The target was the NTTRR-F1 domain from Bacillaceae. Its binding site was a largely aromatic and aliphatic surface, built from β-strands and the adjoining loops. The binder was a 122-residue nanobody (VHH), numbered here sequentially along the chain rather than by an antibody scheme. All structures and binding effects were predicted, and none was measured.

Target sequence: MTIQNLIIDGGFETGTLSSWITANATITSQYSHSGFYSARLQGGATFSYVSQFVSVTAGQRLEVLTSLASLGTDLPISITIQVFYYDTDFNLLGNGLLVTIPGDQIPNIEDHAWLENYQTTTPAPLGSTQAFIVINTLPQVGTADVLVDDVA

Starting nanobody: QVQLVESGGGLVQAGASLRLSCAASGSFSGRIILSVGWYRQAPGKQRELVAAIRPDFKLINYADSVKGRFTISRDRAKNMVYLQMNSLKPEDTAVYYCNFEYIYNYKKYESWGQGTQVTVSS

In the starting model, Ile32 of the nanobody's CDR1 rested on target Phe53, Tyr86 and Phe90. From CDR2, Arg54, Phe57 and Leu59 gathered around target Phe47, with Asp56 against target Phe84. From CDR3, Ile103 and Tyr106 shared target Phe53, while Glu101 and Lys108 hydrogen-bonded to target Tyr49 and Thr22, respectively. Each round mutated the reference, meaning the best design so far, and was judged against it.

## Round 1: Tyr106

The CDR3 mutation p.Tyr106Phe was predicted to be tolerated, with no clear change in rank. Tyrosine had packed against target Phe53, Phe90 and Gln130 and hydrogen-bonded to Gln130. Phenylalanine kept the packing without the bond, suggesting that the hydroxyl contributed little. The starting design remained the reference.

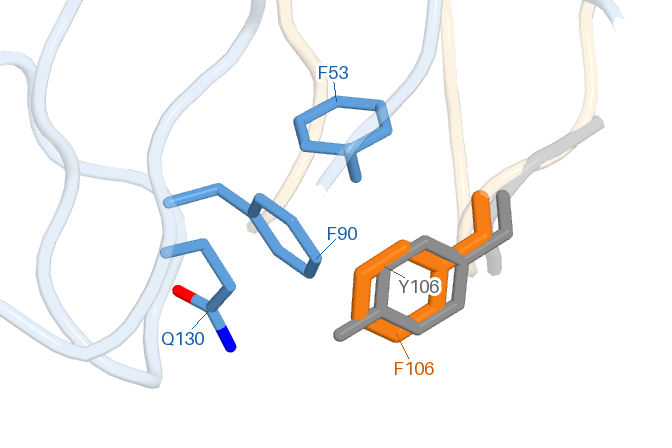
The site of p.Tyr106Phe, with the old side chain in gray, the new one in orange and target Phe53, Phe90 and Gln130 in blue. Only one of the repeated predictions is pictured each time, with dashes for its possible hydrogen bonds; the description keeps to bonds found in a majority of the models.

## Round 2: Tyr106

At the same position, p.Tyr106Val was predicted to weaken binding and was dropped. Valine still met target Phe53 and Phe90 but lost Gln130 altogether. Since the hydroxyl had seemed dispensable, the likely cost was the reach and broad face of the ring.

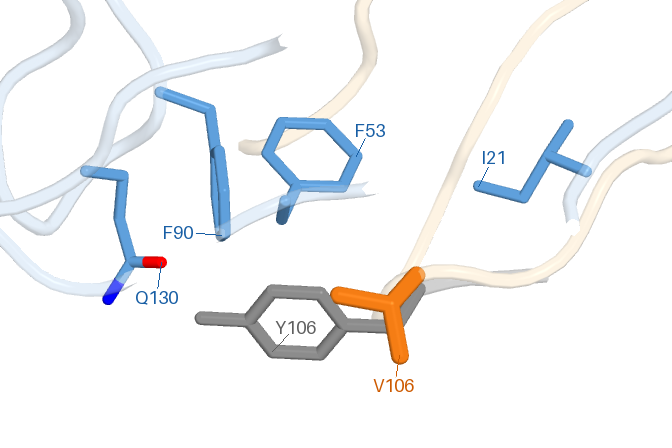
The p.Tyr106Val mutation beside target Ile21, Phe53, Phe90 and Gln130.

## Round 3: Asp56 and Ile103

Together, p.Asp56Ser in CDR2 and p.Ile103Glu in CDR3 ranked far worse and were discarded. Aspartate had lain against target Phe84 and hydrogen-bonded to Tyr86, while isoleucine had nestled among target Ile21, Phe53 and Phe132. The variant could not be placed reliably on the target. Burying a carboxylate among nonpolar side chains would be costly, and serine offers little packing surface, but the two effects could not be separated.

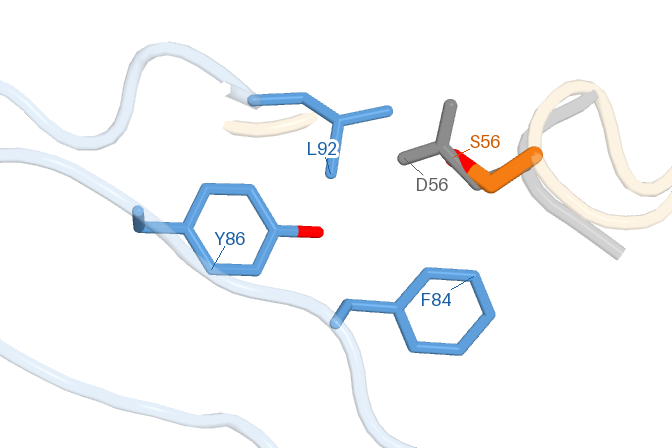
The p.Asp56Ser mutation, overlaid on the reference pose, near target Phe84, Tyr86 and Leu92.

## Round 4: Arg54 and Ile103

For p.Arg54Gln in CDR2 combined with p.Ile103Tyr, the predicted effect was negative. Glutamine kept arginine's contact with target Phe47 and added a hydrogen bond to Asn136. Tyrosine retained target Ile21 and Phe53 but exchanged Phe132 for Phe90.

Elsewhere, binder Leu34 and Phe57 gained target Phe132, and Asn61 bonded to the target's Ala45 backbone. However, binder Asp56, Phe57 and Tyr106 lost their packing on target Phe84, Phe47 and Phe53, respectively. The bulkier ring may have displaced its neighbors, although neither mutation was tested alone. Neither was kept.

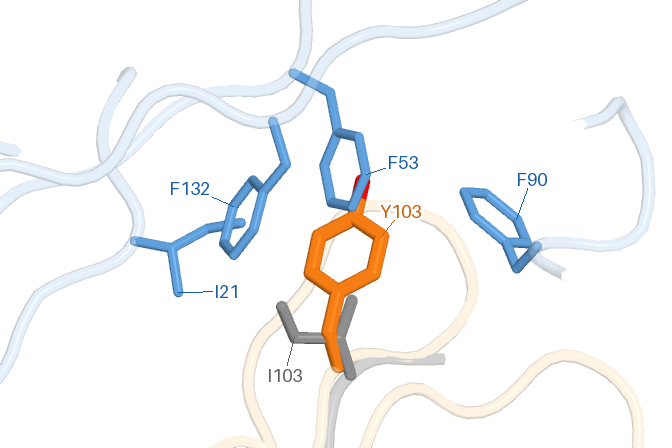
The p.Ile103Tyr mutation among target Ile21, Phe53, Phe90 and Phe132.

## Round 5: Phe57 and Tyr106

The pairing of p.Phe57Lys in CDR2 with p.Tyr106His was predicted to be severely damaging and was set aside. Phe57 had been seated among target Phe47, Phe84, Val134 and Asn136, and no dependable binding mode was found for the variant. Putting a charge there and a smaller, more polar ring at 106 plausibly disturbed both hydrophobic patches, in unknown proportion.

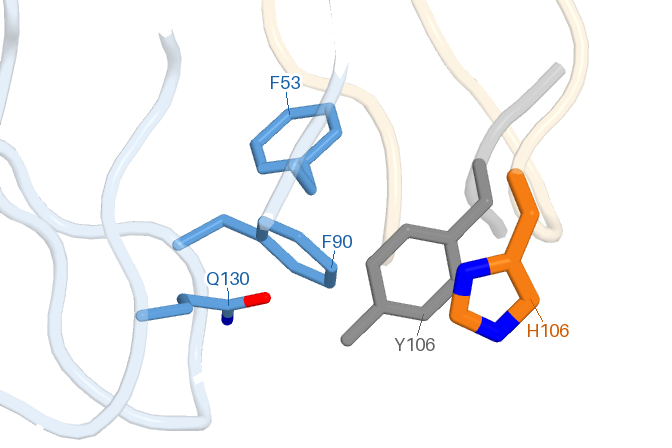
The p.Tyr106His mutation, superimposed on the reference pose, with target Phe53, Phe90 and Gln130.

## Round 6: Lys108

In CDR3, p.Lys108Met was computed to be unfavorable, so lysine stayed. Its amino group had been able to hydrogen-bond to the backbone of target Thr22, whereas methionine only grazed Ile21, Thr22 and Tyr49. The bond from binder Glu101 to target Tyr49 also disappeared. Methionine resembles lysine in shape but lacks the donor, which suggested that this edge of the site depended on polar contacts.

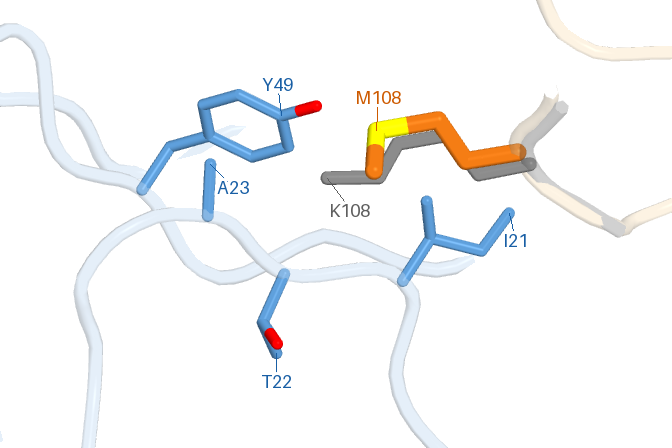
The p.Lys108Met mutation near target Ile21, Thr22, Ala23 and Tyr49.

## Round 7: Lys108

The mutation p.Lys108Trp was predicted to weaken binding greatly and was rejected. The modelled complex was too uncertain for new contacts to be read. A rigid indole probably could not reproduce lysine's bond to the target's Thr22 backbone, and its bulk may explain why it fared worse than methionine.

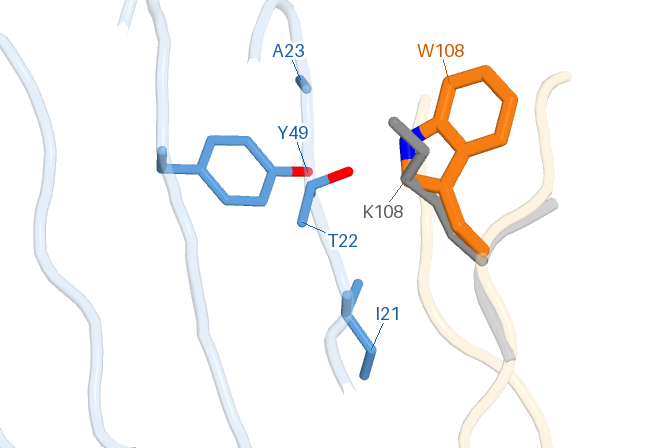
The p.Lys108Trp mutation shown with target Ile21, Thr22, Ala23 and Tyr49.

## Round 8: Ile32 and Asn61

A design carrying p.Ile32Tyr in CDR1 and p.Asn61Asp in CDR2 ranked worse and was not retained. Tyrosine kept isoleucine's contacts with target Phe53, Tyr86 and Phe90, reached Phe132 and hydrogen-bonded to Tyr86. Aspartate, like asparagine, merely brushed target Phe47 and Pro139. Binder Leu34 gained target Phe132, but Leu59 lost target Leu138 and Glu101 lost its bond to target Tyr49. Local gains thus seemed to be outweighed by losses elsewhere, for which either mutation could have been responsible.

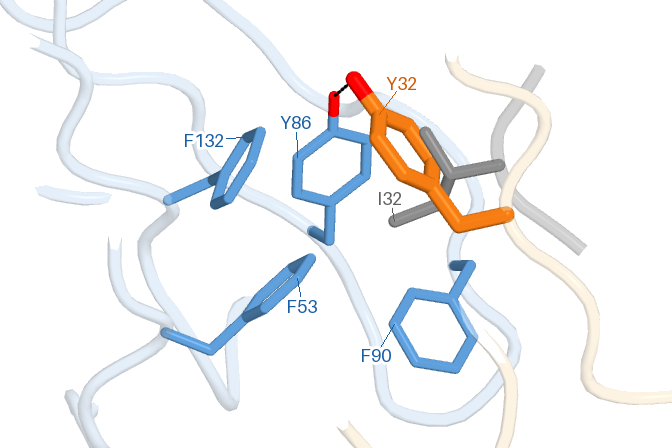
The p.Ile32Tyr mutation with target Phe53, Tyr86, Phe90 and Phe132.

## Round 9: Asp56

The predicted effect of p.Asp56Arg was strongly negative, and the reference stood. With no credible placement of the nanobody, the explanation was tentative. A long, positively charged side chain may have fitted poorly where the short aspartate had met target Phe84 and Tyr86.

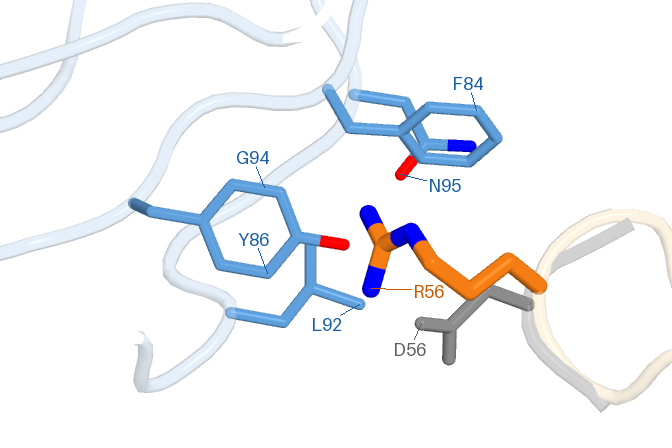
The p.Asp56Arg mutation, overlaid on the reference pose, near target Phe84, Tyr86, Leu92, Gly94 and Asn95.

## Round 10: Ser35 and Asp56

Combining p.Ser35Ala in CDR1 with p.Asp56Glu was computed to be neutral, and neither was carried forward. Residue 35 had no persistent contact with the target in either form. Glutamate stayed against target Phe84 but lacked the hydrogen bond to Tyr86, hinting that packing mattered more than that bond.

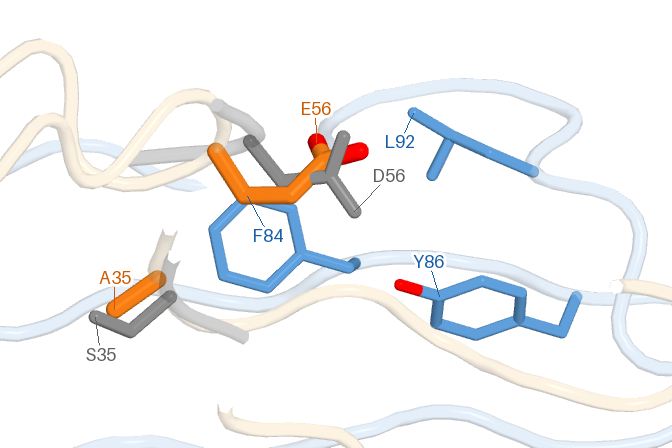
The p.Asp56Glu and p.Ser35Ala variant, drawn with target Phe84, Tyr86 and Leu92.

## Round 11: Gly30

The CDR1 mutation p.Gly30Ala left predicted binding essentially unchanged and was not adopted. Both residues only skimmed target Asp89 and Phe90, so the added methyl group apparently had little to engage at this rim of the interface.

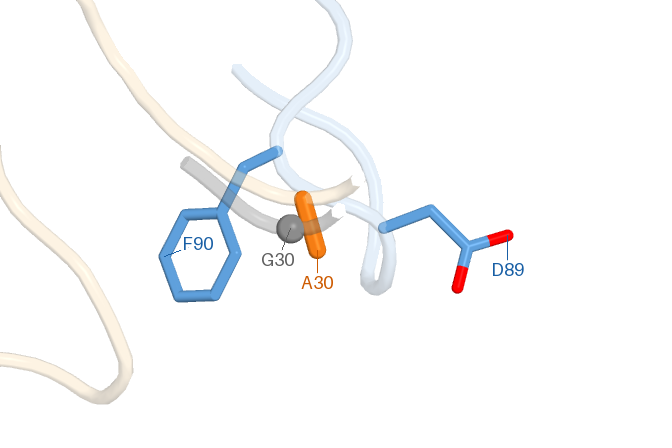
The p.Gly30Ala mutation beside target Asp89 and Phe90.

## Round 12: Phe57

On its own, p.Phe57Glu was predicted to be damaging, and phenylalanine was retained. The ring had contacted target Phe47, Phe84, Val134 and Asn136, whereas glutamate held no lasting contact. Binder Asp56 also lost target Phe84, and Leu59 lost target Phe47. New packing of binder Leu34 on target Phe132 and Asn61 on target Pro139 did not compensate. The ring appeared to anchor CDR2 in a hydrophobic patch unsuited to a charge.

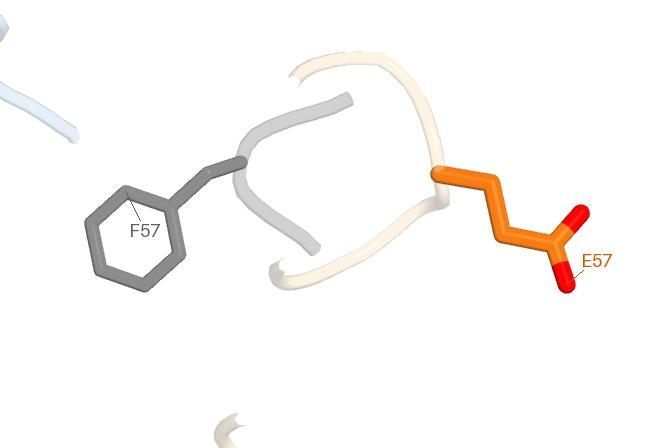
The p.Phe57Glu mutation, with the earlier binder overlaid on the new pose and no target residue close enough to draw.

## Round 13: Asn61

The mutation p.Asn61Gln was predicted to strengthen binding, and this design became the reference. Asparagine had made only glancing contact with target Phe47 and Pro139. Glutamine packed against Pro139 and hydrogen-bonded to the target's Ala45 backbone. Its extra methylene probably let the amide reach one target loop while the side chain rested on another.

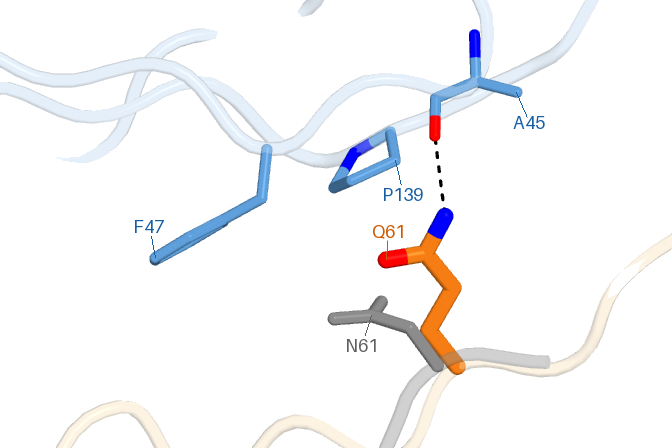
The p.Asn61Gln mutation with target Ala45, Phe47 and Pro139.

## Round 14: Leu34 and Asp56

Adding p.Leu34Ile in CDR1 and p.Asp56Leu was predicted to be advantageous, and both joined Gln61 in the new reference. Leu34 had lain at the fringe of target Tyr49 and Phe132, whereas isoleucine packed against Tyr49. Asp56, which in the preceding reference packed on target Phe84 without the Tyr86 bond, gave way to a leucine spanning Phe84 and Phe132. Nonpolar side chains plausibly suited these aromatic surfaces, but the gain could not be assigned to either mutation alone.

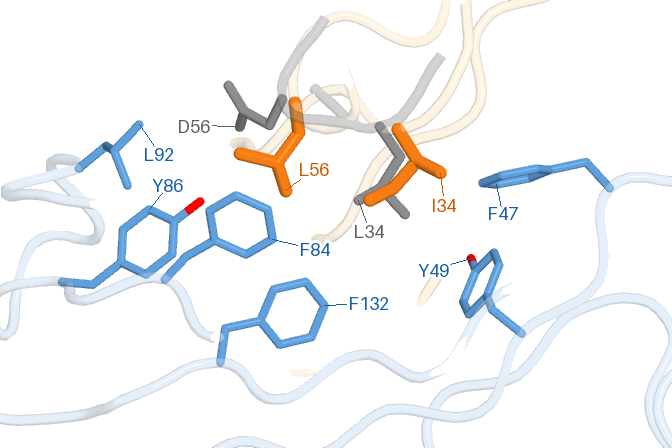
The p.Asp56Leu and p.Leu34Ile mutations with target Phe47, Tyr49, Phe84, Tyr86, Leu92 and Phe132.

## Round 15: Gly30

With p.Gly30Tyr, the design ranked about level with the reference, which was kept. Tyrosine packed against target Asp89, where glycine had only skirted Asp89 and Phe90. The added contact brought no predicted benefit, perhaps because a ring buries little hydrophobic surface against an aspartate.

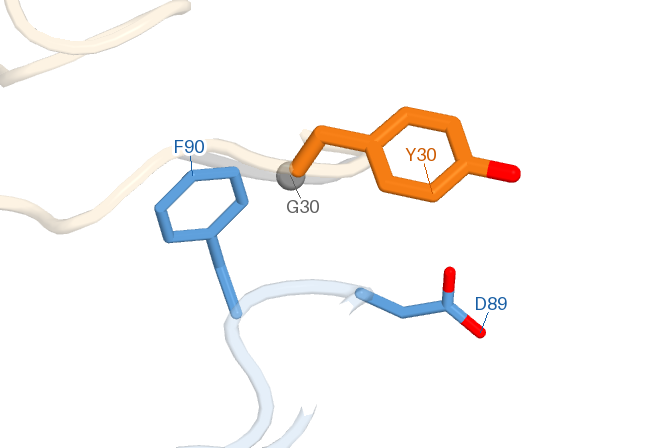
The p.Gly30Tyr mutation next to target Asp89 and Phe90.

## Round 16: Gly30 and Ile103

The combination of p.Gly30Tyr and p.Ile103Leu was predicted to be tolerated without improvement, and neither was adopted. Tyrosine again lay against target Asp89, and leucine reproduced isoleucine's contacts with target Ile21, Phe53 and Phe132. As p.Gly30Tyr alone had been neutral, the two aliphatic isomers appeared interchangeable at 103.

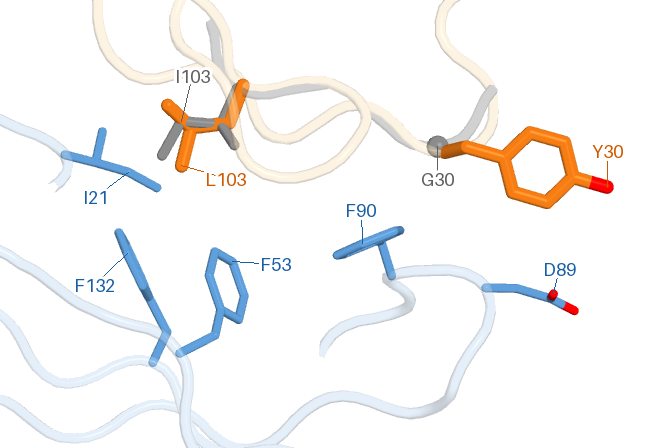
The p.Ile103Leu and p.Gly30Tyr mutations with target Ile21, Phe53, Asp89, Phe90 and Phe132.

## The resulting design

The best design was that of round 14, carrying p.Leu34Ile, p.Asp56Leu and p.Asn61Gln. It ranked far better than the start, although its interface was predicted with only moderate confidence.

Final nanobody: QVQLVESGGGLVQAGASLRLSCAASGSFSGRIIISVGWYRQAPGKQRELVAAIRPLFKLIQYADSVKGRFTISRDRAKNMVYLQMNSLKPEDTAVYYCNFEYIYNYKKYESWGQGTQVTVSS

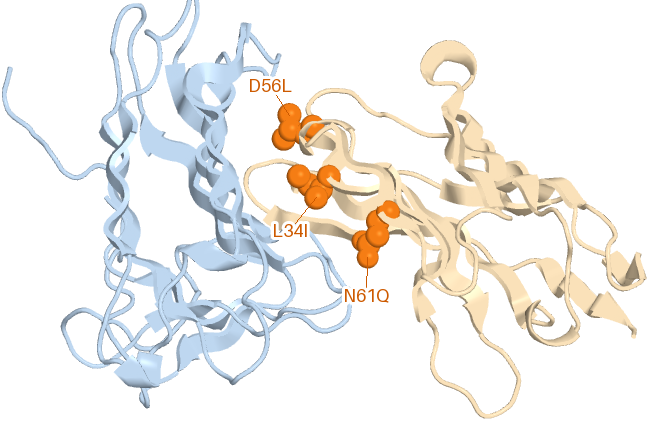
The final complex, with the target in pale blue, the nanobody in pale orange and the side chains that differ from the start as orange spheres.

Overall, the predictions favored hydrophobic packing across the target's aromatic face. In CDR2, they favored binder Phe57 against target Phe47, Val134 and Asn136, flanked by the unchanged Arg54 and Leu59. They also favored Leu56 on target Phe84 and Phe132 together with CDR1 Ile34 on target Tyr49. Around target Phe53, the preferred binder residues were isoleucine at 32, isoleucine or leucine at 103, and tyrosine or phenylalanine at 106.

At the edges, the predictions favored polar side chains long enough to reach the target backbone: Gln61 for Ala45 and Lys108 for Thr22, with the bond from binder Glu101 to target Tyr49 preserved. Binder positions 30 and 35 offered no evident gain.

The predictions argued against a charge at 57, arginine at 56, valine at 106, and methionine or tryptophan at 108. Glutamate at 103 and tyrosine at 32 or 103 were also suspect, though tested only in pairs. New contacts did not by themselves make a better design, particularly when existing ones were lost in exchange.